The target is a halobacterial output domain-containing protein from Halobacteria.

Target sequence: MSDCRGSANPPQSTKVVEAVADELDVDPTDLEIPLTEVIDSDALDALLKGQDRSSSIRFSYYGYQVVVKGNGQVVLTENT

Starting binder sequence: SNRLEKLLKELAELANEENPKPEKIQEKAKEVADEMKRVAKELGKETDEIKTNIISLEKLIDGIPKYHIDGESIVNLMAYVIKLILN

Computed backbone of the complex, before any changes:
């Protein structure tokens, strides 16, 4: 399969959606609650864009504690 | 700047309580953001970068009680932008 742009580094908000969908074993398009209803995804991306790797945002989404780091890493743990 | 540091410390204390109260964290975070805007204007630091960061912080603050955004995360992000303003 050809890729016109190659592998781009997706925004942190996209990485969150993909990580949650993967943990739920569903297609990202099947998530009934979009990320934008849980957190302002443009604000999340803007704040993390200029920050170093020590910065992070933690919030709840789909029953997970989501930690998004300034380096782009996404970590999920269960809220329970 | 003394008020800004005091407000940020108060926010950090609220975020680090054993049972944090999201509404109090949100209220204090709004006070910090307002003071950040005042100080940025006073110091002539109203760059596009700083204005964009403050607006983005305000959007995240609006979500604190509803979407369980962690208050300590807000403190750390605000501390970074405060450093930009005061530098």
């Amino acid at each position: 399969m050809s890729d016109c742009r190659g592998s781009a580094n997706p925004p942190q908000s996209t990485k969150v959606v993909e990580a949650v969908a993967d943990e739920l074993d569903v297609d990202p398009t099947d998530l009934e609650i979009p990320l934008t209803e849980v957190i302002d995804s443009d604000a999340l991306d803007a704040l993390l864009k200029g920050q170093d790797r020590s910065s992070s945002i933690r919030f709840s989404y789909y029953g997970y504690q989501v930690v998004v780091k300034g380096n782009g890493q996404v970590v999920l743990t269960e809220n329970t | 700047s003394n008020r800004l540091e005091k407000l940020l410390k108060e926010l950090a204390e609220l975020a680090n309580e054993e049972n944090p109260k999201p509404e109090k964290i949100q209220e204090k975070a709004k006070e910090v953001a307002d003071e950040m805007k005042r100080v940025a204007k006073e110091l002539g630091k109203e760059t596009d970068e700083i204005k964009t960061n403050i607006i983005s912080l305000e959007k995240l603050i609006d979500g604190i009680p509803k979407y369980h955004i962690d208050g300590e995360s807000i403190v750390n992000l605000m501390a970074y932008v405060i450093k930009l303003i005061l530098n």

All structures and outcomes here are computed predictions, not experimental measurements.

What does the mutation L60Y do to the starting binder?

Prediction: It greatly impairs binding. The binder's Leu60, in helix 3, rests on a hydrophobic patch formed by the target's Ile39, Ala43 and Leu47. With tyrosine there is no reliable bound structure, perhaps because the rigid ring does not fit. The starting design remains the template on which candidates are built.

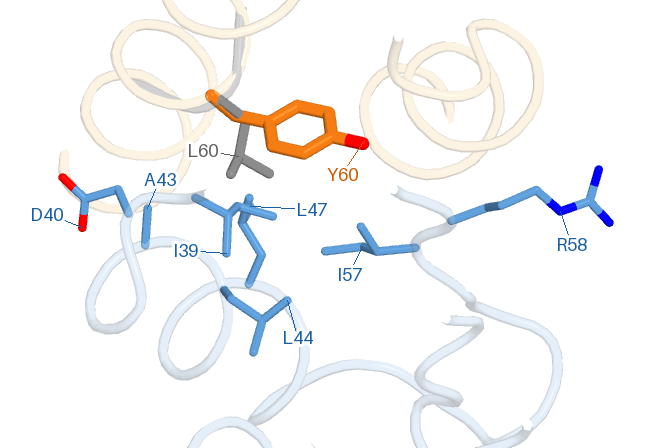
L60Y laid onto the template's pose near Ile39, Ala43 and Leu47, with the old side chain gray, the new one orange and target residues blue. Only one of the repeated predictions is pictured each time, with dashes for its possible hydrogen bonds; a bond that most other predictions lack is treated as absent in the text.

How do S56A and I61V fare together?

Prediction: Binding is about the same, and neither is kept. In helix 3, alanine meets the target's Ala43 and Leu47 just as serine does, while position 61 has no steady target contact either way.

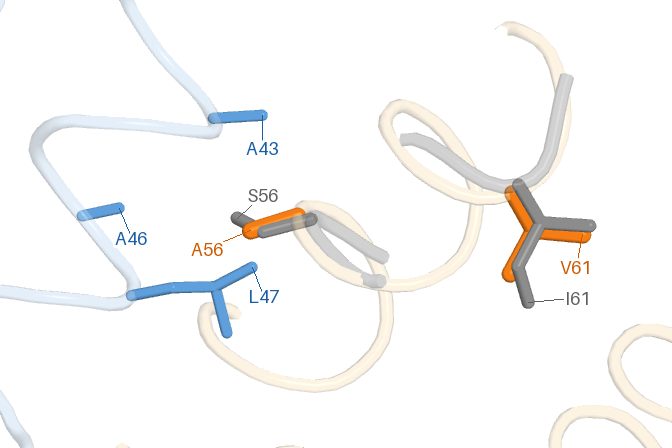
S56A and I61V, shown with the target's Ala43 and Leu47.

What about I69V with S73R?

Prediction: This candidate is a far poorer binder. The template's loop residue Ile69 touches the target's Ile39, and Ser73 in helix 4 lies against the target's Ile57 while hydrogen bonding to its Arg58 backbone. The candidate cannot be placed with confidence. A long cation beside Arg58 may be unwelcome, but the shortened side chain at 69 could also be responsible.

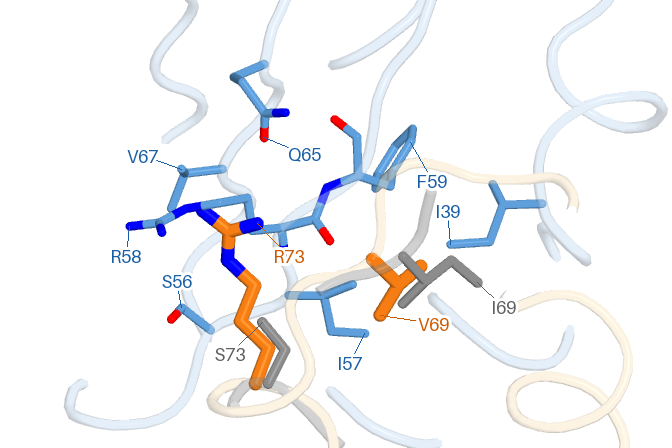
I69V and S73R laid onto the template's pose near the target's Ile39, Ile57 and Arg58.

What happens with L77N, in helix 4?

Prediction: The modelled interaction gets stronger, and this candidate becomes the template. Leucine contacts the target's Ile57, whereas asparagine touches Leu47 and hydrogen bonds to the backbone of the target's Ser56. Pairing an amide with that strand probably outweighs the lost hydrophobic contacts, which include the one between the binder's Leu60 and the target's Leu47.

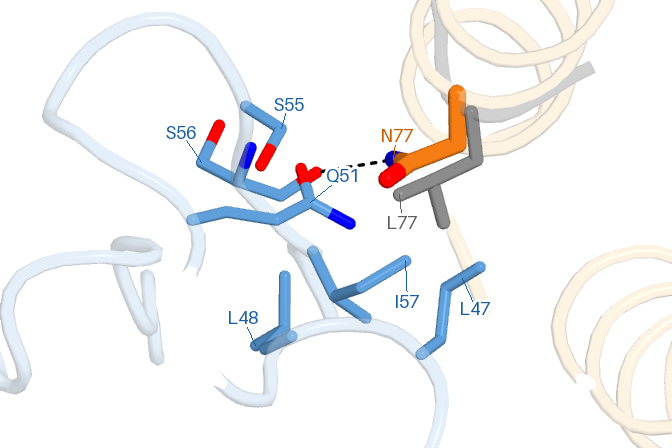
L77N beside the target's Leu47, Ser56 and Ile57.

How does the binder respond to N53L plus L60A?

Prediction: Binding weakens sharply. In helix 3 of the template, Asn53 touches the target's Leu47, and Leu60 covers Ile39 and Ala43. The candidate has no dependable binding position. Alanine may leave the hydrophobic patch underfilled, though the mutations are not separated.

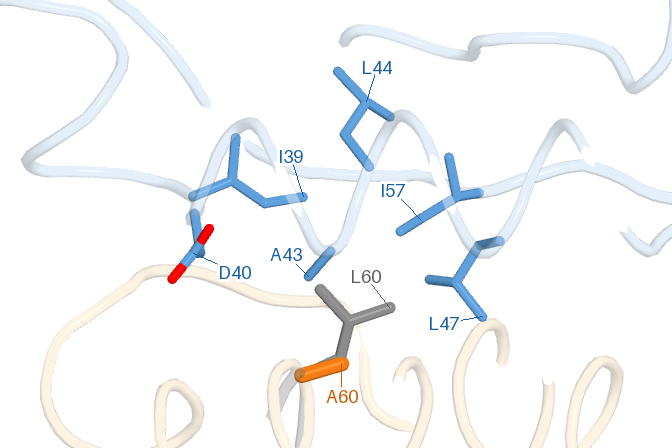
L60A with the target's Ile39, Ala43 and Leu47.

What is the effect of K59Q?

Prediction: It severely impairs binding. Lys59, in helix 3, lies against the target's Asp40 and Ala43, and glutamine yields no trustworthy complex. Losing a positive charge beside an acidic residue is a plausible cause, although the template shows no salt bridge there.

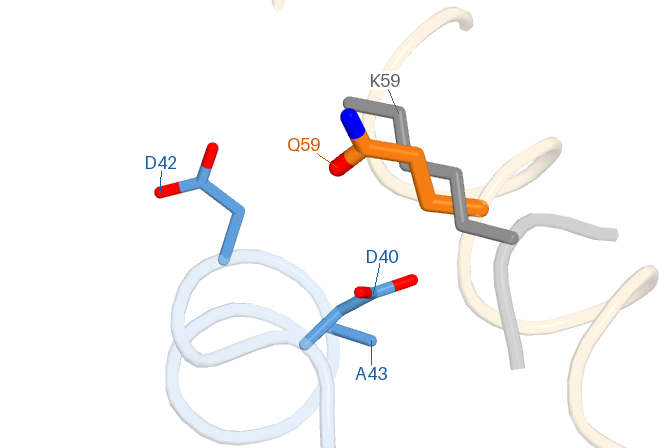
K59Q near the target's Asp40, Asp42 and Ala43.

What do N53S and S73T do as a pair?

Prediction: They make a poorer binder. Thr73 preserves serine's contact with the target's Ile57 and its hydrogen bond to the Arg58 backbone, but Ser53 only grazes Leu47. That reduced reach may be the cost, though threonine's extra methyl could also matter.

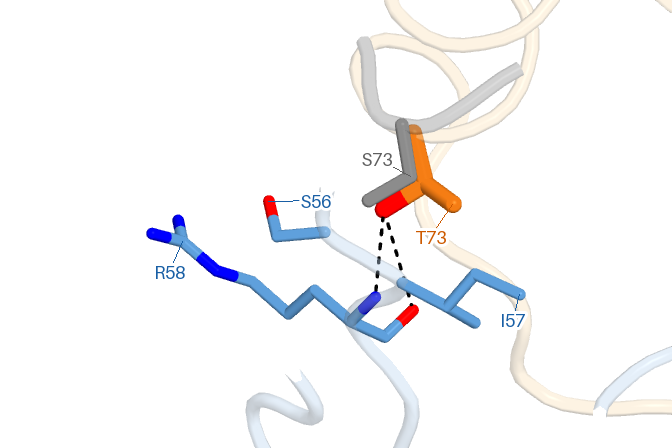
S73T beside the target's Ile57 and Arg58.

How does L60M combined with Y80T turn out?

Prediction: The modelled interaction gets much weaker. The template sets Leu60 on the target's Ile39 and Ala43, and Tyr80, in helix 4, on Gln51. The candidate's placement is uncertain. Methionine is more flexible than leucine and threonine is shorter than tyrosine, so either could loosen the fit.

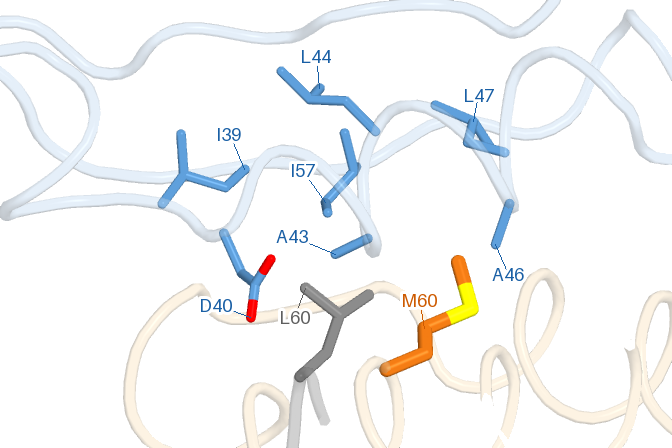
L60M with the target's Ile39, Ala43 and Leu47.

What follows from N77F?

Prediction: Binding is greatly weakened, and no convincing complex forms. Phenylalanine cannot make Asn77's side-chain hydrogen bond to the target's Ser56 backbone. Leucine cannot either, yet it is tolerated in the starting design, so the ring's bulk probably contributes.

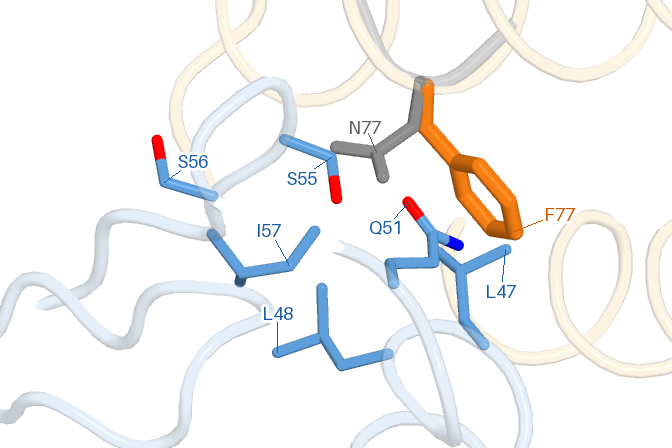
N77F laid onto the template's pose near the target's Leu47, Ser56 and Ile57.

And N53S together with N77S?

Prediction: This is a much poorer binder. Both asparagines touch the target's Leu47 in the template, and Asn77 also bonds to the Ser56 backbone. With serines, the binder finds no reliable position. They may be too short to maintain these contacts, but their separate effects are unknown.

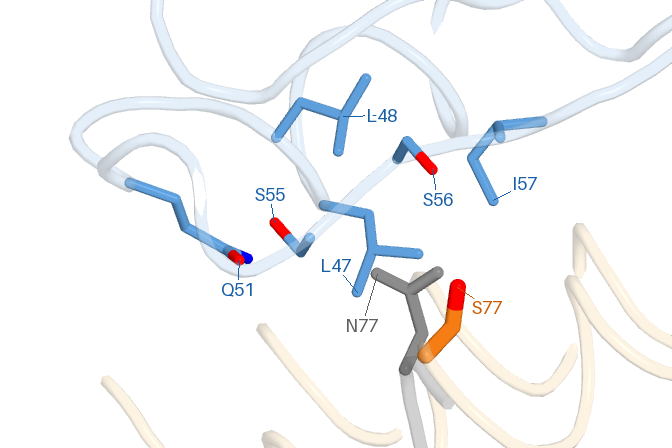
N77S laid onto the template's pose near the target's Leu47 and Ser56.

What does S56A do on its own?

Prediction: It improves binding and joins the template. The binder's residue 56 still meets the target's Ala43 and Leu47, so the contacts alone do not explain the gain. Alanine probably suits these nonpolar neighbours and favors the helix. The earlier neutral candidate also carried I61V and had Leu77, and either difference could have masked the benefit.

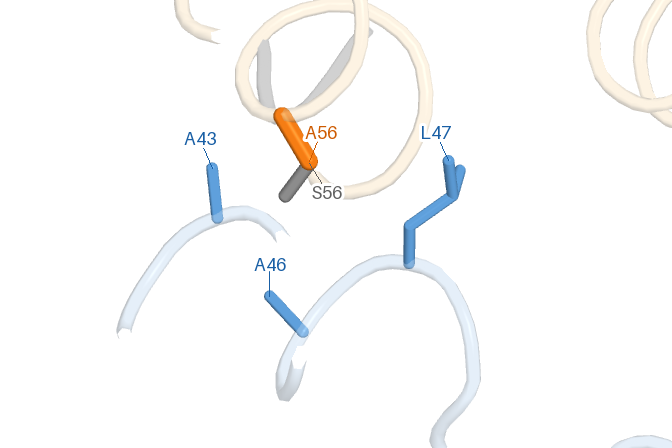
S56A against the target's Ala43 and Leu47.

How does N77W fare?

Prediction: It impairs binding drastically. Asn77's contact with the target's Leu47 and its bond to the Ser56 backbone give way to an unreliable structure. As with phenylalanine, an aromatic side chain seems too large here.

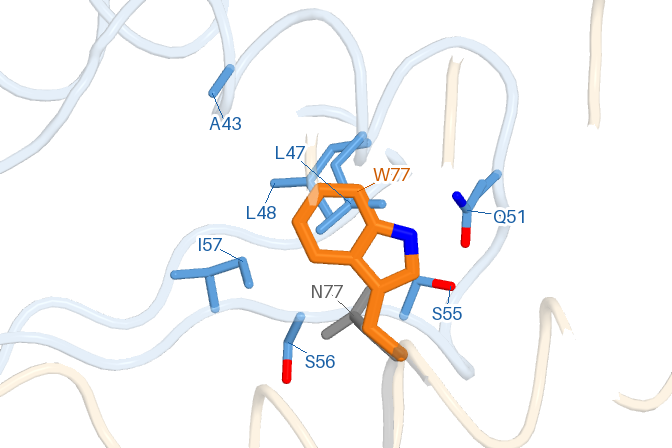
N77W laid onto the template's pose near the target's Leu47, Ser56 and Ile57.

What comes of Y80K?

Prediction: Binding is essentially unchanged, so Tyr80 stays. Lysine trades tyrosine's contact with the target's Gln51 for hydrogen bonds to Ser54 and Ser55. Meanwhile the target's Leu47 regains contact with the binder's Leu60 but loses Asn77. These exchanges appear to balance.

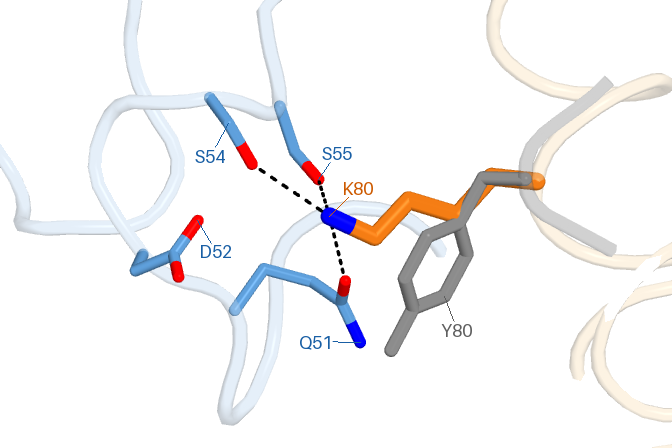
Y80K near the target's Gln51, Ser54 and Ser55.

What happens when N53R is paired with D70S?

Prediction: The pair strengthens binding, and both are carried forward. Where asparagine only touches the target's Leu47, Arg53 hydrogen bonds to the backbone of Leu47 and Lys49. The binder's loop residue 70 keeps its backbone-to-backbone bond with the target's Arg58. Elsewhere, Tyr80 gains a hydrogen bond to Gln51, and Leu60 replaces Asn77 against Leu47. Arginine's long reach is a plausible source of the gain, but it is not tested alone.

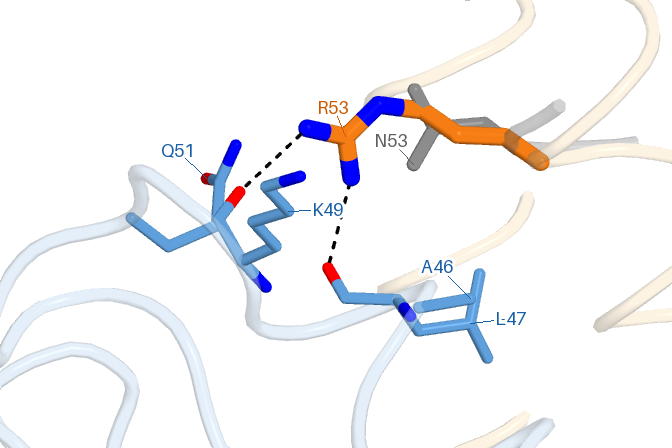
N53R beside the target's Leu47, Lys49 and Gln51.

What about V75A with Y80K?

Prediction: This is a better binder, and it becomes the template. Position 75, in helix 4, has no steady target contact before or after. Lys80 gives up tyrosine's bond to the target's Gln51, instead bonding to Ser54 and touching Ser55. The binder also gains a Ser70 hydrogen bond to Arg58 and contacts from Tyr67 to Glu37 and from Asn77 to Leu47. Since Y80K alone is neutral on the earlier template, the gain may depend on Ala75 or on the intervening mutations.

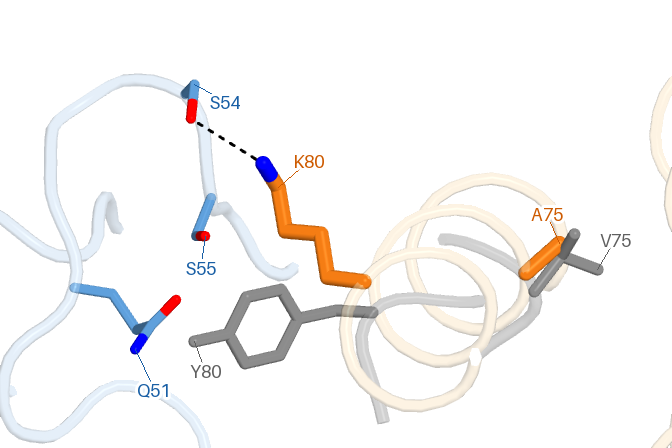
V75A and Y80K, shown with the target's Gln51, Ser54 and Ser55.

What does the reversal S70D do?

Prediction: The modelled interaction hardly changes, and Ser70 is retained. Aspartate replaces serine's extra hydrogen bond to the target's Arg58 with a salt bridge, while the backbone pairing persists. The two side chains seem to serve about equally well.

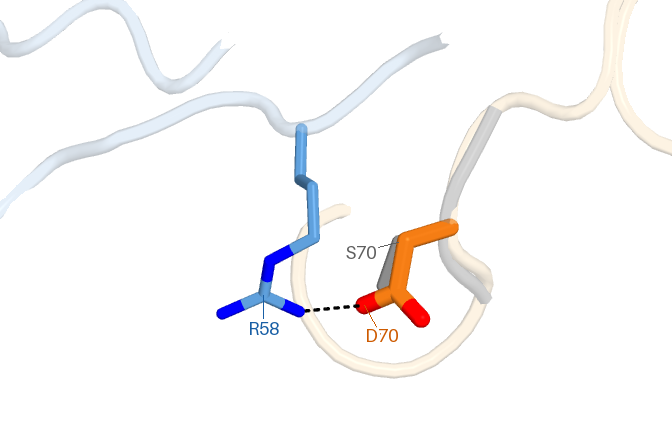
S70D beside the target's Arg58.

How do R53E and A56S fare together?

Prediction: They weaken binding greatly. In the template, Arg53 bonds to the target's Leu47 backbone and touches Gln51, while Ala56 meets Ala43 and Leu47. The candidate cannot be reliably positioned. Glutamate cannot donate arginine's hydrogen bond and carries the opposite charge, while serine undoes an earlier gain, so both may contribute.

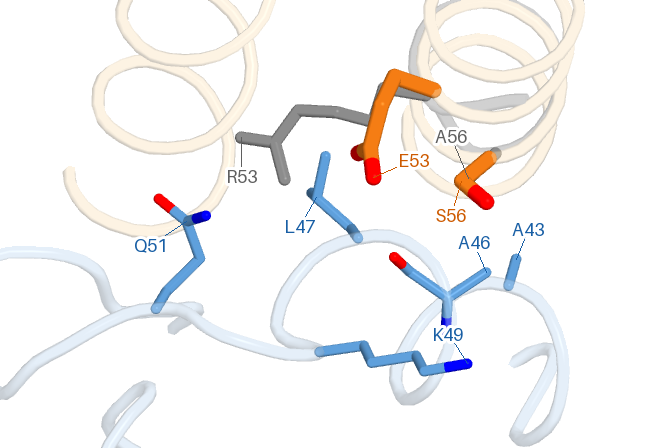
R53E and A56S laid onto the template's pose near the target's Ala43, Leu47 and Gln51.

What is the result of K6R plus S70D?

Prediction: Binding stays about level, and neither is kept. Position 6, in helix 1, makes no steady target contact with either side chain. Asp70 again forms a salt bridge with the target's Arg58 and preserves the backbone pairing, with no evident benefit.

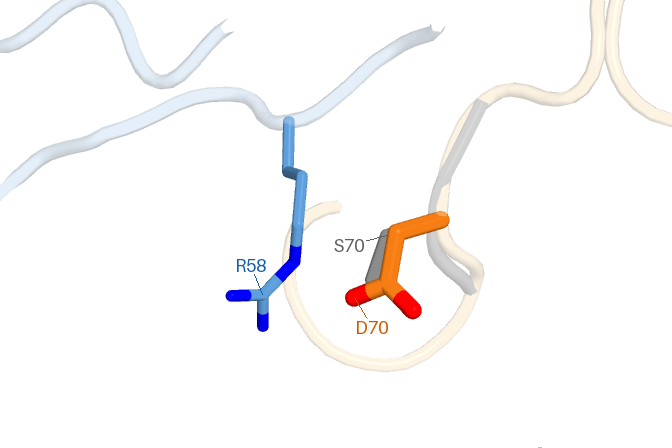
S70D with the target's Arg58.

Which design is best overall?

The last template, carrying N53R, S56A, D70S, V75A, L77N and Y80K, is a far better predicted binder than the start, with a confidently modelled interface.

Final binder sequence: SNRLEKLLKELAELANEENPKPEKIQEKAKEVADEMKRVAKELGKETDEIKTRIIALEKLIDGIPKYHISGESIANNMAKVIKLILN

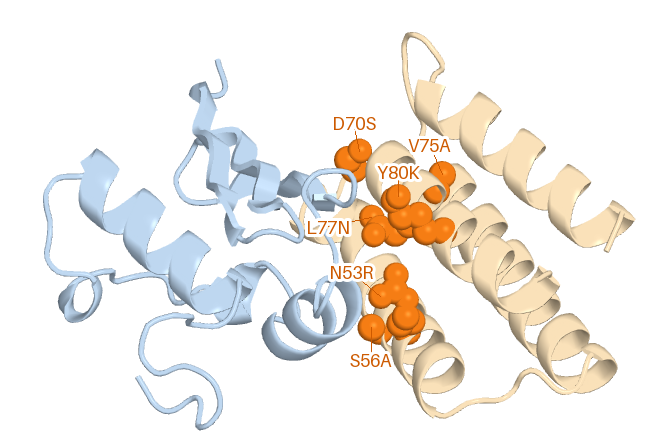
The whole final complex, with the target pale blue, the binder pale orange and side chains that differ from the start as orange spheres.

What does this target want from a binder?

The predictions favor nonpolar side chains over the target's Ile39, Ala43 and Leu47, supplied by the binder's Ala56, Leu57, Leu60 and Ile69, with Tyr67 beside them on Glu37 and Val38. They favor keeping Lys59 next to the target's Asp40.

Along the target's strand, they favor hydrogen bonds to the backbone: Asn77 to Ser56, and both a small Ser73 and the main chain of residue 70 to Arg58. Serine or aspartate serves at 70, and the binder's Glu72 forms a salt bridge with Arg58 in the final model. Long hydrogen-bond donors suit the target's neighbouring loop and helix end, with Arg53 reaching the Leu47 backbone and Lys80 reaching Ser54, though both are favored only in combination with other mutations.

The predictions most clearly disfavor aromatic rings at binder positions 60 and 77, and glutamine in place of Lys59. Alanine or methionine at 60, arginine at 73, serine at 77, threonine at 80, valine at 69, and serine, leucine or glutamate at 53 also merit caution, although each appears only in a paired candidate.